# Tuning a minibinder against a Bacillota response regulator

The target is a DNA-binding response regulator from Bacillota. The site is a mostly helical surface near its C-terminus, where a hydrophobic patch lies beside a loop and several charged side chains.

Target sequence: MKTENGRKIKVLVVDDHPVVVQGITSLLVGEQQISVVGIGVNGAECLNLTKNTNPDVILLDINLPDGCGIDLMEKLKEIKPRVKIILMTGQDPRPYVNISMKKMADHFLVKDCHNYEIISALFSVLGKKPPLHMEINNSNNMLTVREKEIMDMVALGLQNKEIARQLRITTRTVDYHVSNILTKLGVRTRLEAVLKWIKTVSA

Starting binder: SLEKRLLREAIRMAEIAMPQRKKLSPGQQKQLRIMWALLMRLKAKVDSGGKVEDPDGGLEMTPETMEVAVDIMASLLAALANQ

In silico complex, binder last:
Amino acid sequence: MKTENGRKIKVLVVDDHPVVVQGITSLLVGEQQISVVGIGVNGAECLNLTKNTNPDVILLDINLPDGCGIDLMEKLKEIKPRVKIILMTGQDPRPYVNISMKKMADHFLVKDCHNYEIISALFSVLGKKPPLHMEINNSNNMLTVREKEIMDMVALGLQNKEIARQLRITTRTVDYHVSNILTKLGVRTRLEAVLKWIKTVSA
Amino acid sequence: SLEKRLLREAIRMAEIAMPQRKKLSPGQQKQLRIMWALLMRLKAKVDSGGKVEDPDGGLEMTPETMEVAVDIMASLLAALANQ
Repeated sequence: MKTENGRKIKVLVVDDHPVVVQGITSLLVGEQQISVVGIGVNGAECLNLTKNTNPDVILLDINLPDGCGIDLMEKLKEIKPRVKIILMTGQDPRPYVNISMKKMADHFLVKDCHNYEIISALFSVLGKKPPLHMEINNSNNMLTVREKEIMDMVALGLQNKEIARQLRITTRTVDYHVSNILTKLGVRTRLEAVLKWIKTVSA
Repeated sequence: SLEKRLLREAIRMAEIAMPQRKKLSPGQQKQLRIMWALLMRLKAKVDSGGKVEDPDGGLEMTPETMEVAVDIMASLLAALANQ
């Protein structure tokens, strides 16, 4: 008799913010290869659920009501030496820039990261390829080559008339491209477009 | 105001990240450079009391956009931690 445990990634989610937990679980339920085996709201529950559900990966909030999630990592590795720990933070990762946390955590995410970053991290810490559908979905709203050129200049702070001069087109044509870019990115303002574009500029 | 406090926080994160930027991937270095330029333009607008010209509407802050700016900087600091 074969169980599904050997095929699905068992994920424990530990966060005391209900909206964050709901967002993560809704994302993960849509993935055939992932099973959410527990939800904890504090460090004590994290330790108990790790013992009881035997997760492959723990999504662990750094700020828990009973302490810092970082302080749990040694105990978690003692309980399950092969467990992968992905630390999550809301807004302030500054304590972790100068800390040698690579020895303790397997990866680090910000809670407001893109959905594909969460899924990609889960597969990556386990040495697995992400699902194919993530690659296909990314292509559906791609900016054209010209639109990417314009967004790079917008992001650097060039005005539309300066962009028009550099591309040797009219300002009205740049206005049209920017409007189309806003639509494709699903945003209402130029600043929102720049911020969303910056998120996509990685290698 | 909330957006101004969030802007200051994003700037402080960028100040921490800039000295270590060479540890980032080339794409992340580009992200940091673009974020730095944006944050400095936003700072100039705030410091001038809103008198900086913004004809294309690229510098209108809201709490929501500044939360995104903080999240981007936090992701770059997380990337540094993952090095």

The binder has 83 residues, so any higher residue number belongs to the target. Its helix 2 lies across the target's A155, L191, L195 and I198, with helix 3 alongside, and the loop between these helices reaches Q159, N160 and R190. Helices 1 and 3 also touch the target's N-terminal region, including P93, R94 and F108.

Structures and binding changes alike are computed rather than measured, with a prediction model scoring each variant's interface. Each mutant is made from, and compared with, the running best.

## 1. D56E

Lengthening the binder's loop aspartate with D56E leaves the ranking about the same. D56 hydrogen-bonds to the backbone of the target's N160 and rests against N160 and R190. Glutamate keeps all of this and also reaches Q159, so the extra methylene seems tolerated without being useful. The starting design remains the running best.

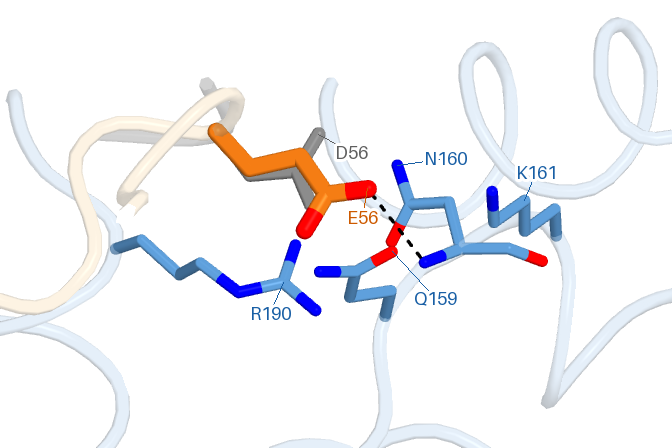
D56E near the target's Q159, N160 and R190, with the old side chain gray, the new one orange and target residues blue. These views use one predicted model apiece and draw its polar contacts as dashes; the text counts only contacts that most of the models share.

## 2. L6F

L6F, in helix 1, ranks better. Neither leucine nor phenylalanine makes a steady target contact here, but the pose shifts. The binder's D56 gains a salt bridge with R190, G58 makes a backbone-to-backbone hydrogen bond with R190, and A37 meets L156. Meanwhile R41 loses its hydrogen bond to the L156 backbone, and T65 leaves L195.

The benefit is presumably indirect, through the way the binder sits. L6F is carried forward.

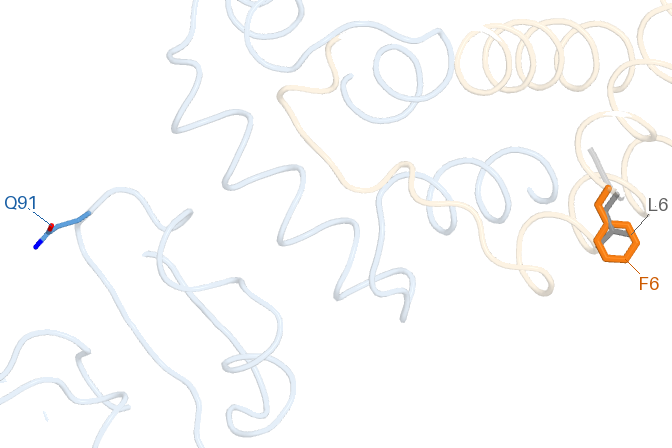
L6F, shown with the target's Q91.

## 3. L59V

The loop mutation L59V is predicted to weaken binding greatly. Leucine lies against the target's R190 and L191, whereas valine touches T189 and L191. The nearby D56 also loses its hydrogen bond to N160 and its packing with N160 and R190.

The shorter, β-branched side chain probably seats the loop differently. New hydrogen bonds from R41 to the A155 and L156 backbone do not compensate, and leucine stays.

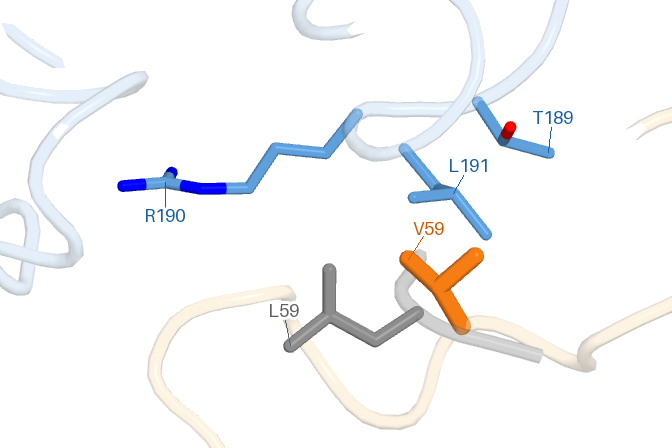
L59V beside the target's T189, R190 and L191.

## 4. T65R

T65R, in helix 3, is far inferior by the score. Threonine sits against the target's L191 and E192. Arginine forms a salt bridge with E192 and reaches L195, but gives up L191, and the binder's D56 again loses hold of N160.

The charge pairing looks attractive, yet accommodating so long a side chain may displace the loop. The mutation is dropped.

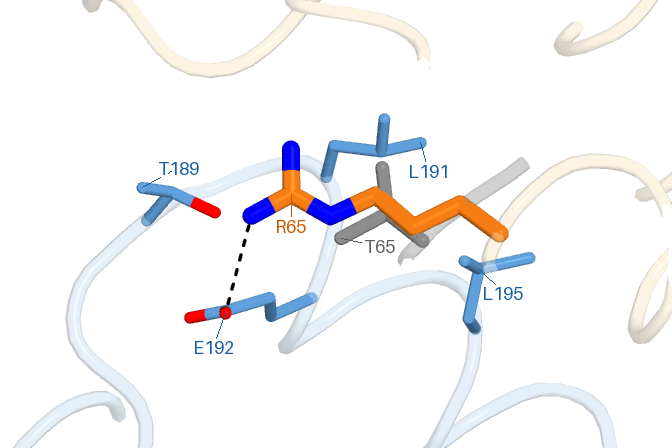
T65R among the target's T189, L191, E192 and L195.

## 5. D56N

With D56N, the binder ranks worse. Asparagine preserves the N160 backbone hydrogen bond and the packing against N160 and R190. Being neutral, it cannot form the R190 salt bridge, although it also escapes the like charge of the target's D175.

The attraction apparently outweighs the repulsion, which fits the earlier tolerance of glutamate. Aspartate is retained.

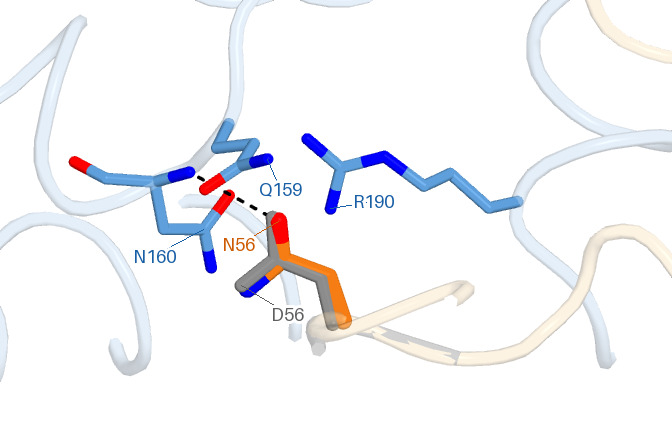
D56N next to the target's Q159, N160 and R190.

## 6. R41M

R41M, in helix 2, is predicted to weaken binding sharply. Both side chains lie against the target's G157, and the binder's I72 even gains contact with L195, so the contacts do not explain the loss. One possibility is that the exposed backbone carbonyls here prefer a long, positive hydrogen-bond donor to a hydrophobic chain. The running best keeps arginine.

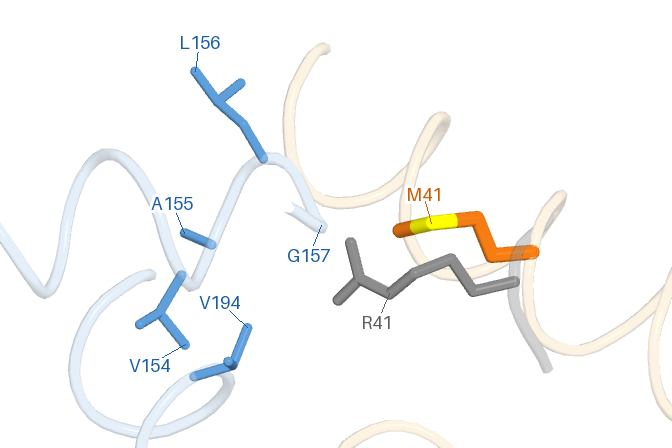
R41M by the target's A155, L156 and G157.

## 7. R41H and E53A

Together, R41H and the loop mutation E53A rank worse. The shorter histidine loses arginine's contact with G157, while binder position 53 has no steady target contact before or after. Lost reach at 41 is a plausible cause, though the two effects cannot be separated. Neither mutation is kept.

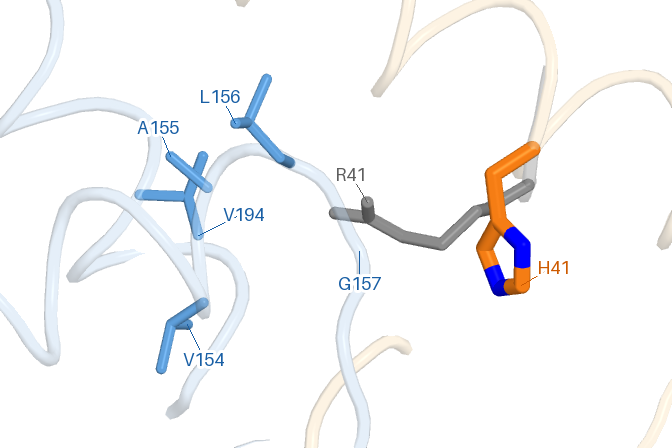
R41H with the target's A155, L156 and G157.

## 8. M35W

Putting tryptophan into helix 2 with M35W makes the binder rank much worse. Methionine touches the target's I198, and the indole covers both I198 and L195. In the binder's loop, however, G58 loses its backbone hydrogen bond to R190 and L59 comes off L191.

A rigid, bulky ring may wedge the surfaces out of register, even on a hydrophobic patch. Methionine stays.

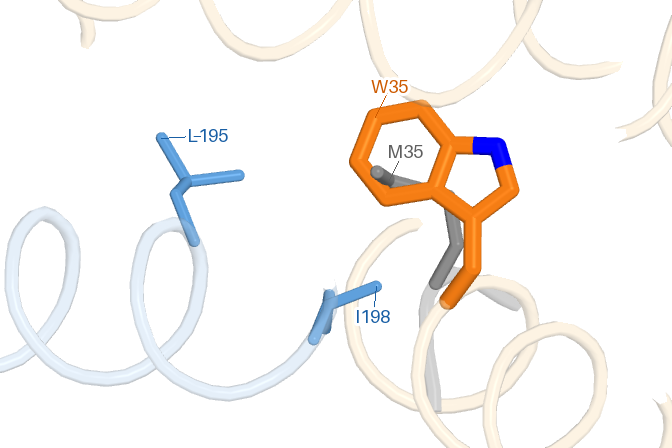
M35W against the target's L195 and I198.

## 9. I34M and T65N

Combining I34M in helix 2 with T65N in helix 3 is predicted to strengthen binding. Isoleucine touches the target's A155 and I198, and methionine extends that to D152, L156 and V201. Asparagine at 65 keeps L191 and releases E192. The binder's R41 trades packing against G157 for a hydrogen bond to its backbone.

A long, flexible side chain seems well suited to the surface between A155 and I198, but neither mutation is tested alone, so the credit belongs to the pair. Both join L6F in the running best.

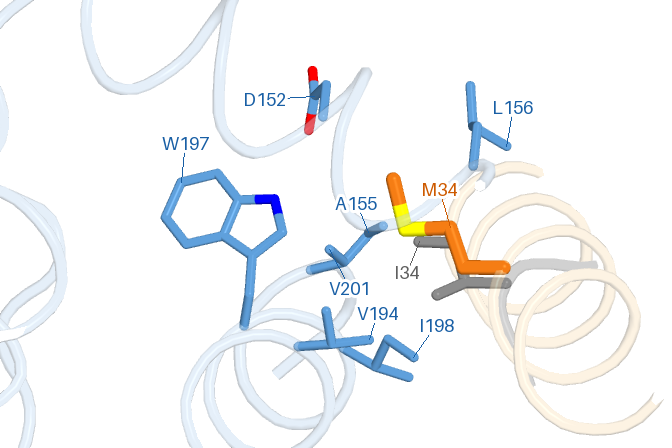
I34M amid the target's D152, A155, L156, I198 and V201.

## 10. E9K

The charge reversal E9K, in helix 1, makes no appreciable difference by the score. In the starting design E9 forms a salt bridge with the target's R94, but in the running best it has no steady target contact, and neither does lysine. That probably explains the indifference to charge. E9 is left in place.

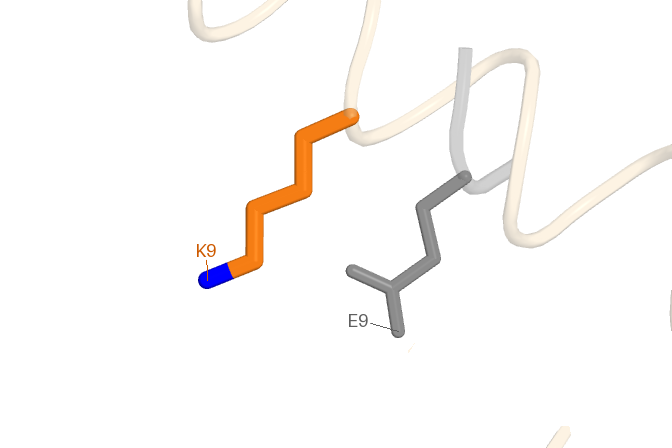
E9K, with no target residue close enough to be drawn.

## 11. P19A and L59V

The two loop mutations P19A and L59V give an inferior design by the score. Binder position 19 makes no steady target contact as either residue. Valine at 59 keeps L191 but loses R190, D56 detaches from N160, and R41 moves its hydrogen bonding from G157 to A155 and L156.

This closely echoes L59V alone, making valine the likelier cause. Both mutations are discarded.

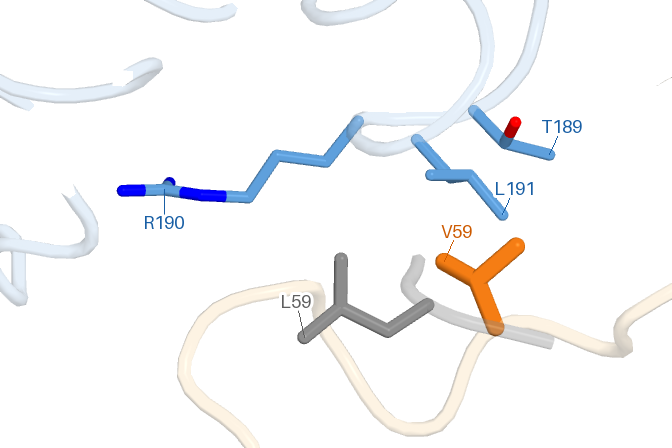
L59V alongside the target's T189, R190 and L191.

## 12. M34V

Shortening the helix 2 methionine with M34V ranks far worse. Valine reaches only A155 and I198, giving up the target's D152, L156 and V201. The binder also loses the A37 contact with L156, the R41 hydrogen bond to G157 and the D56 salt bridge with R190.

This single mutation suggests that reach matters at position 34, although it does not reveal how much of the earlier gain comes from I34M. Methionine is retained.

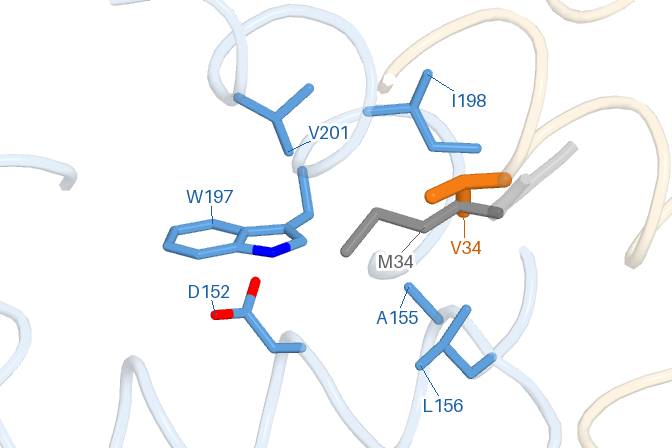
M34V facing the target's D152, A155, L156, I198 and V201.

## 13. A69S

A69S, in helix 3, leaves predicted binding essentially unchanged. Alanine and serine both just graze the target's L195, and the added hydroxyl finds no partner on the target. A small residue of either kind seems acceptable at this rim, and the running best stands.

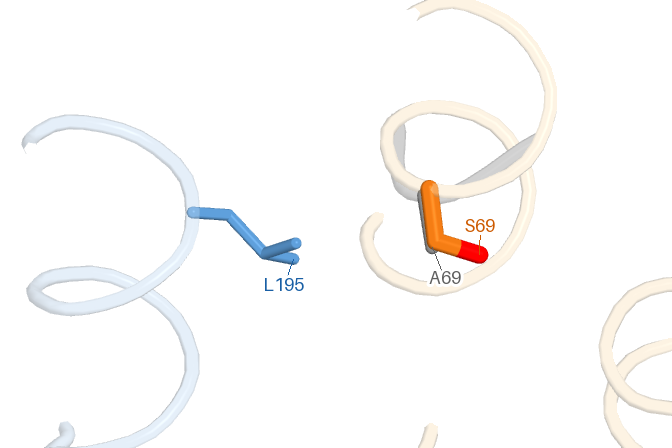
A69S near the target's L195.

## 14. S75P

S75P ranks about level with the running best. Neither residue makes a steady target contact from this part of helix 3. Proline usually disrupts a helix, so an unchanged interface ranking should not be read as reassurance about the fold. Serine stays.

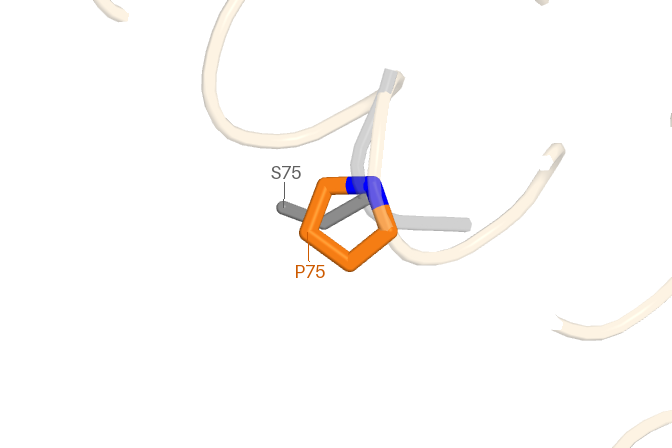
S75P, with the old binder laid onto the new pose and no target residue close enough to be drawn.

## 15. E3Y and P55E

Pairing E3Y in helix 1 with P55E in the loop is predicted to weaken binding substantially. Binder position 3 has no steady target contact either way. P55 rests on the target's Q159, while glutamate also packs against N160 and R190, hydrogen-bonds to the N160 backbone and forms a salt bridge with R190. At the same time D56 loses N160, and R41 loses its hydrogen bond to G157.

E55 appears to compete with D56 for the same partners, and removing proline may loosen the loop. An effect of E3Y cannot be excluded, and neither mutation is kept.

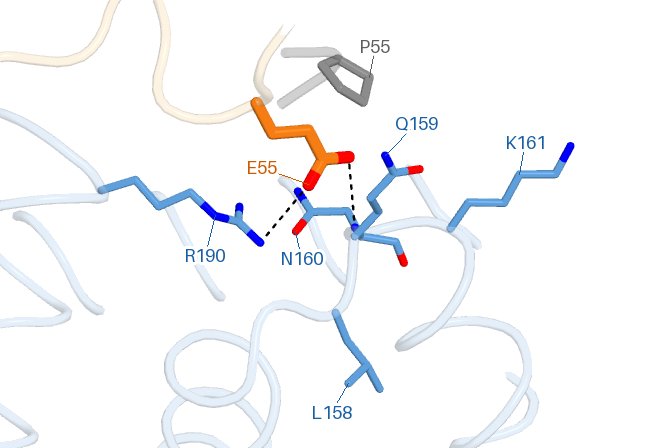
P55E beside the target's Q159, N160 and R190.

## The best design and what the target favors

The overall best carries L6F, I34M and T65N. It ranks far better than the start, and its interface is predicted with confidence.

Final binder: SLEKRFLREAIRMAEIAMPQRKKLSPGQQKQLRMMWALLMRLKAKVDSGGKVEDPDGGLEMTPENMEVAVDIMASLLAALANQ

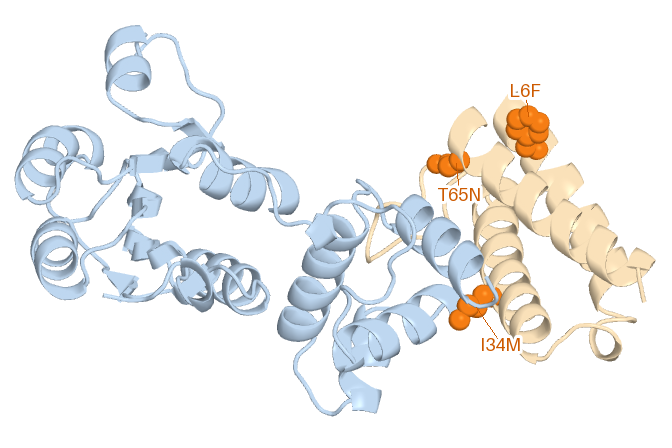
The whole final complex, with the target pale blue, the binder pale orange and the side chains that differ from the start as orange spheres.

The predictions favor a helix 2 that covers the target's hydrophobic patch with flexible aliphatic side chains: the binder's M34 spanning A155 to V201, M35 on I198, and L38 on L191, V194 and L195. At the edges, K30 pairs with D152, Q31 hydrogen-bonds to the I198 backbone and S202, and arginine at 41 meets the G157 backbone. Helix 3 adds V68 and I72 on L195 and a compact polar residue at 65 beside L191. Positions 30, 31, 38, 68 and 72 are never varied, so their roles rest on modelled contacts alone.

In the binder's loop, the predictions favor an acid at 56 for N160 and R190, leucine at 59, and probably proline at 55, with the G58 backbone bonding to R190 and L191. Phenylalanine at 6 seems to help indirectly.

They disfavor valine at 34 or 59, tryptophan at 35, arginine at 65, and loss of the charged side chain at 41 or 56. Above all, they argue against buying a new local contact at the cost of the loop's hold on the target's N160 and R190.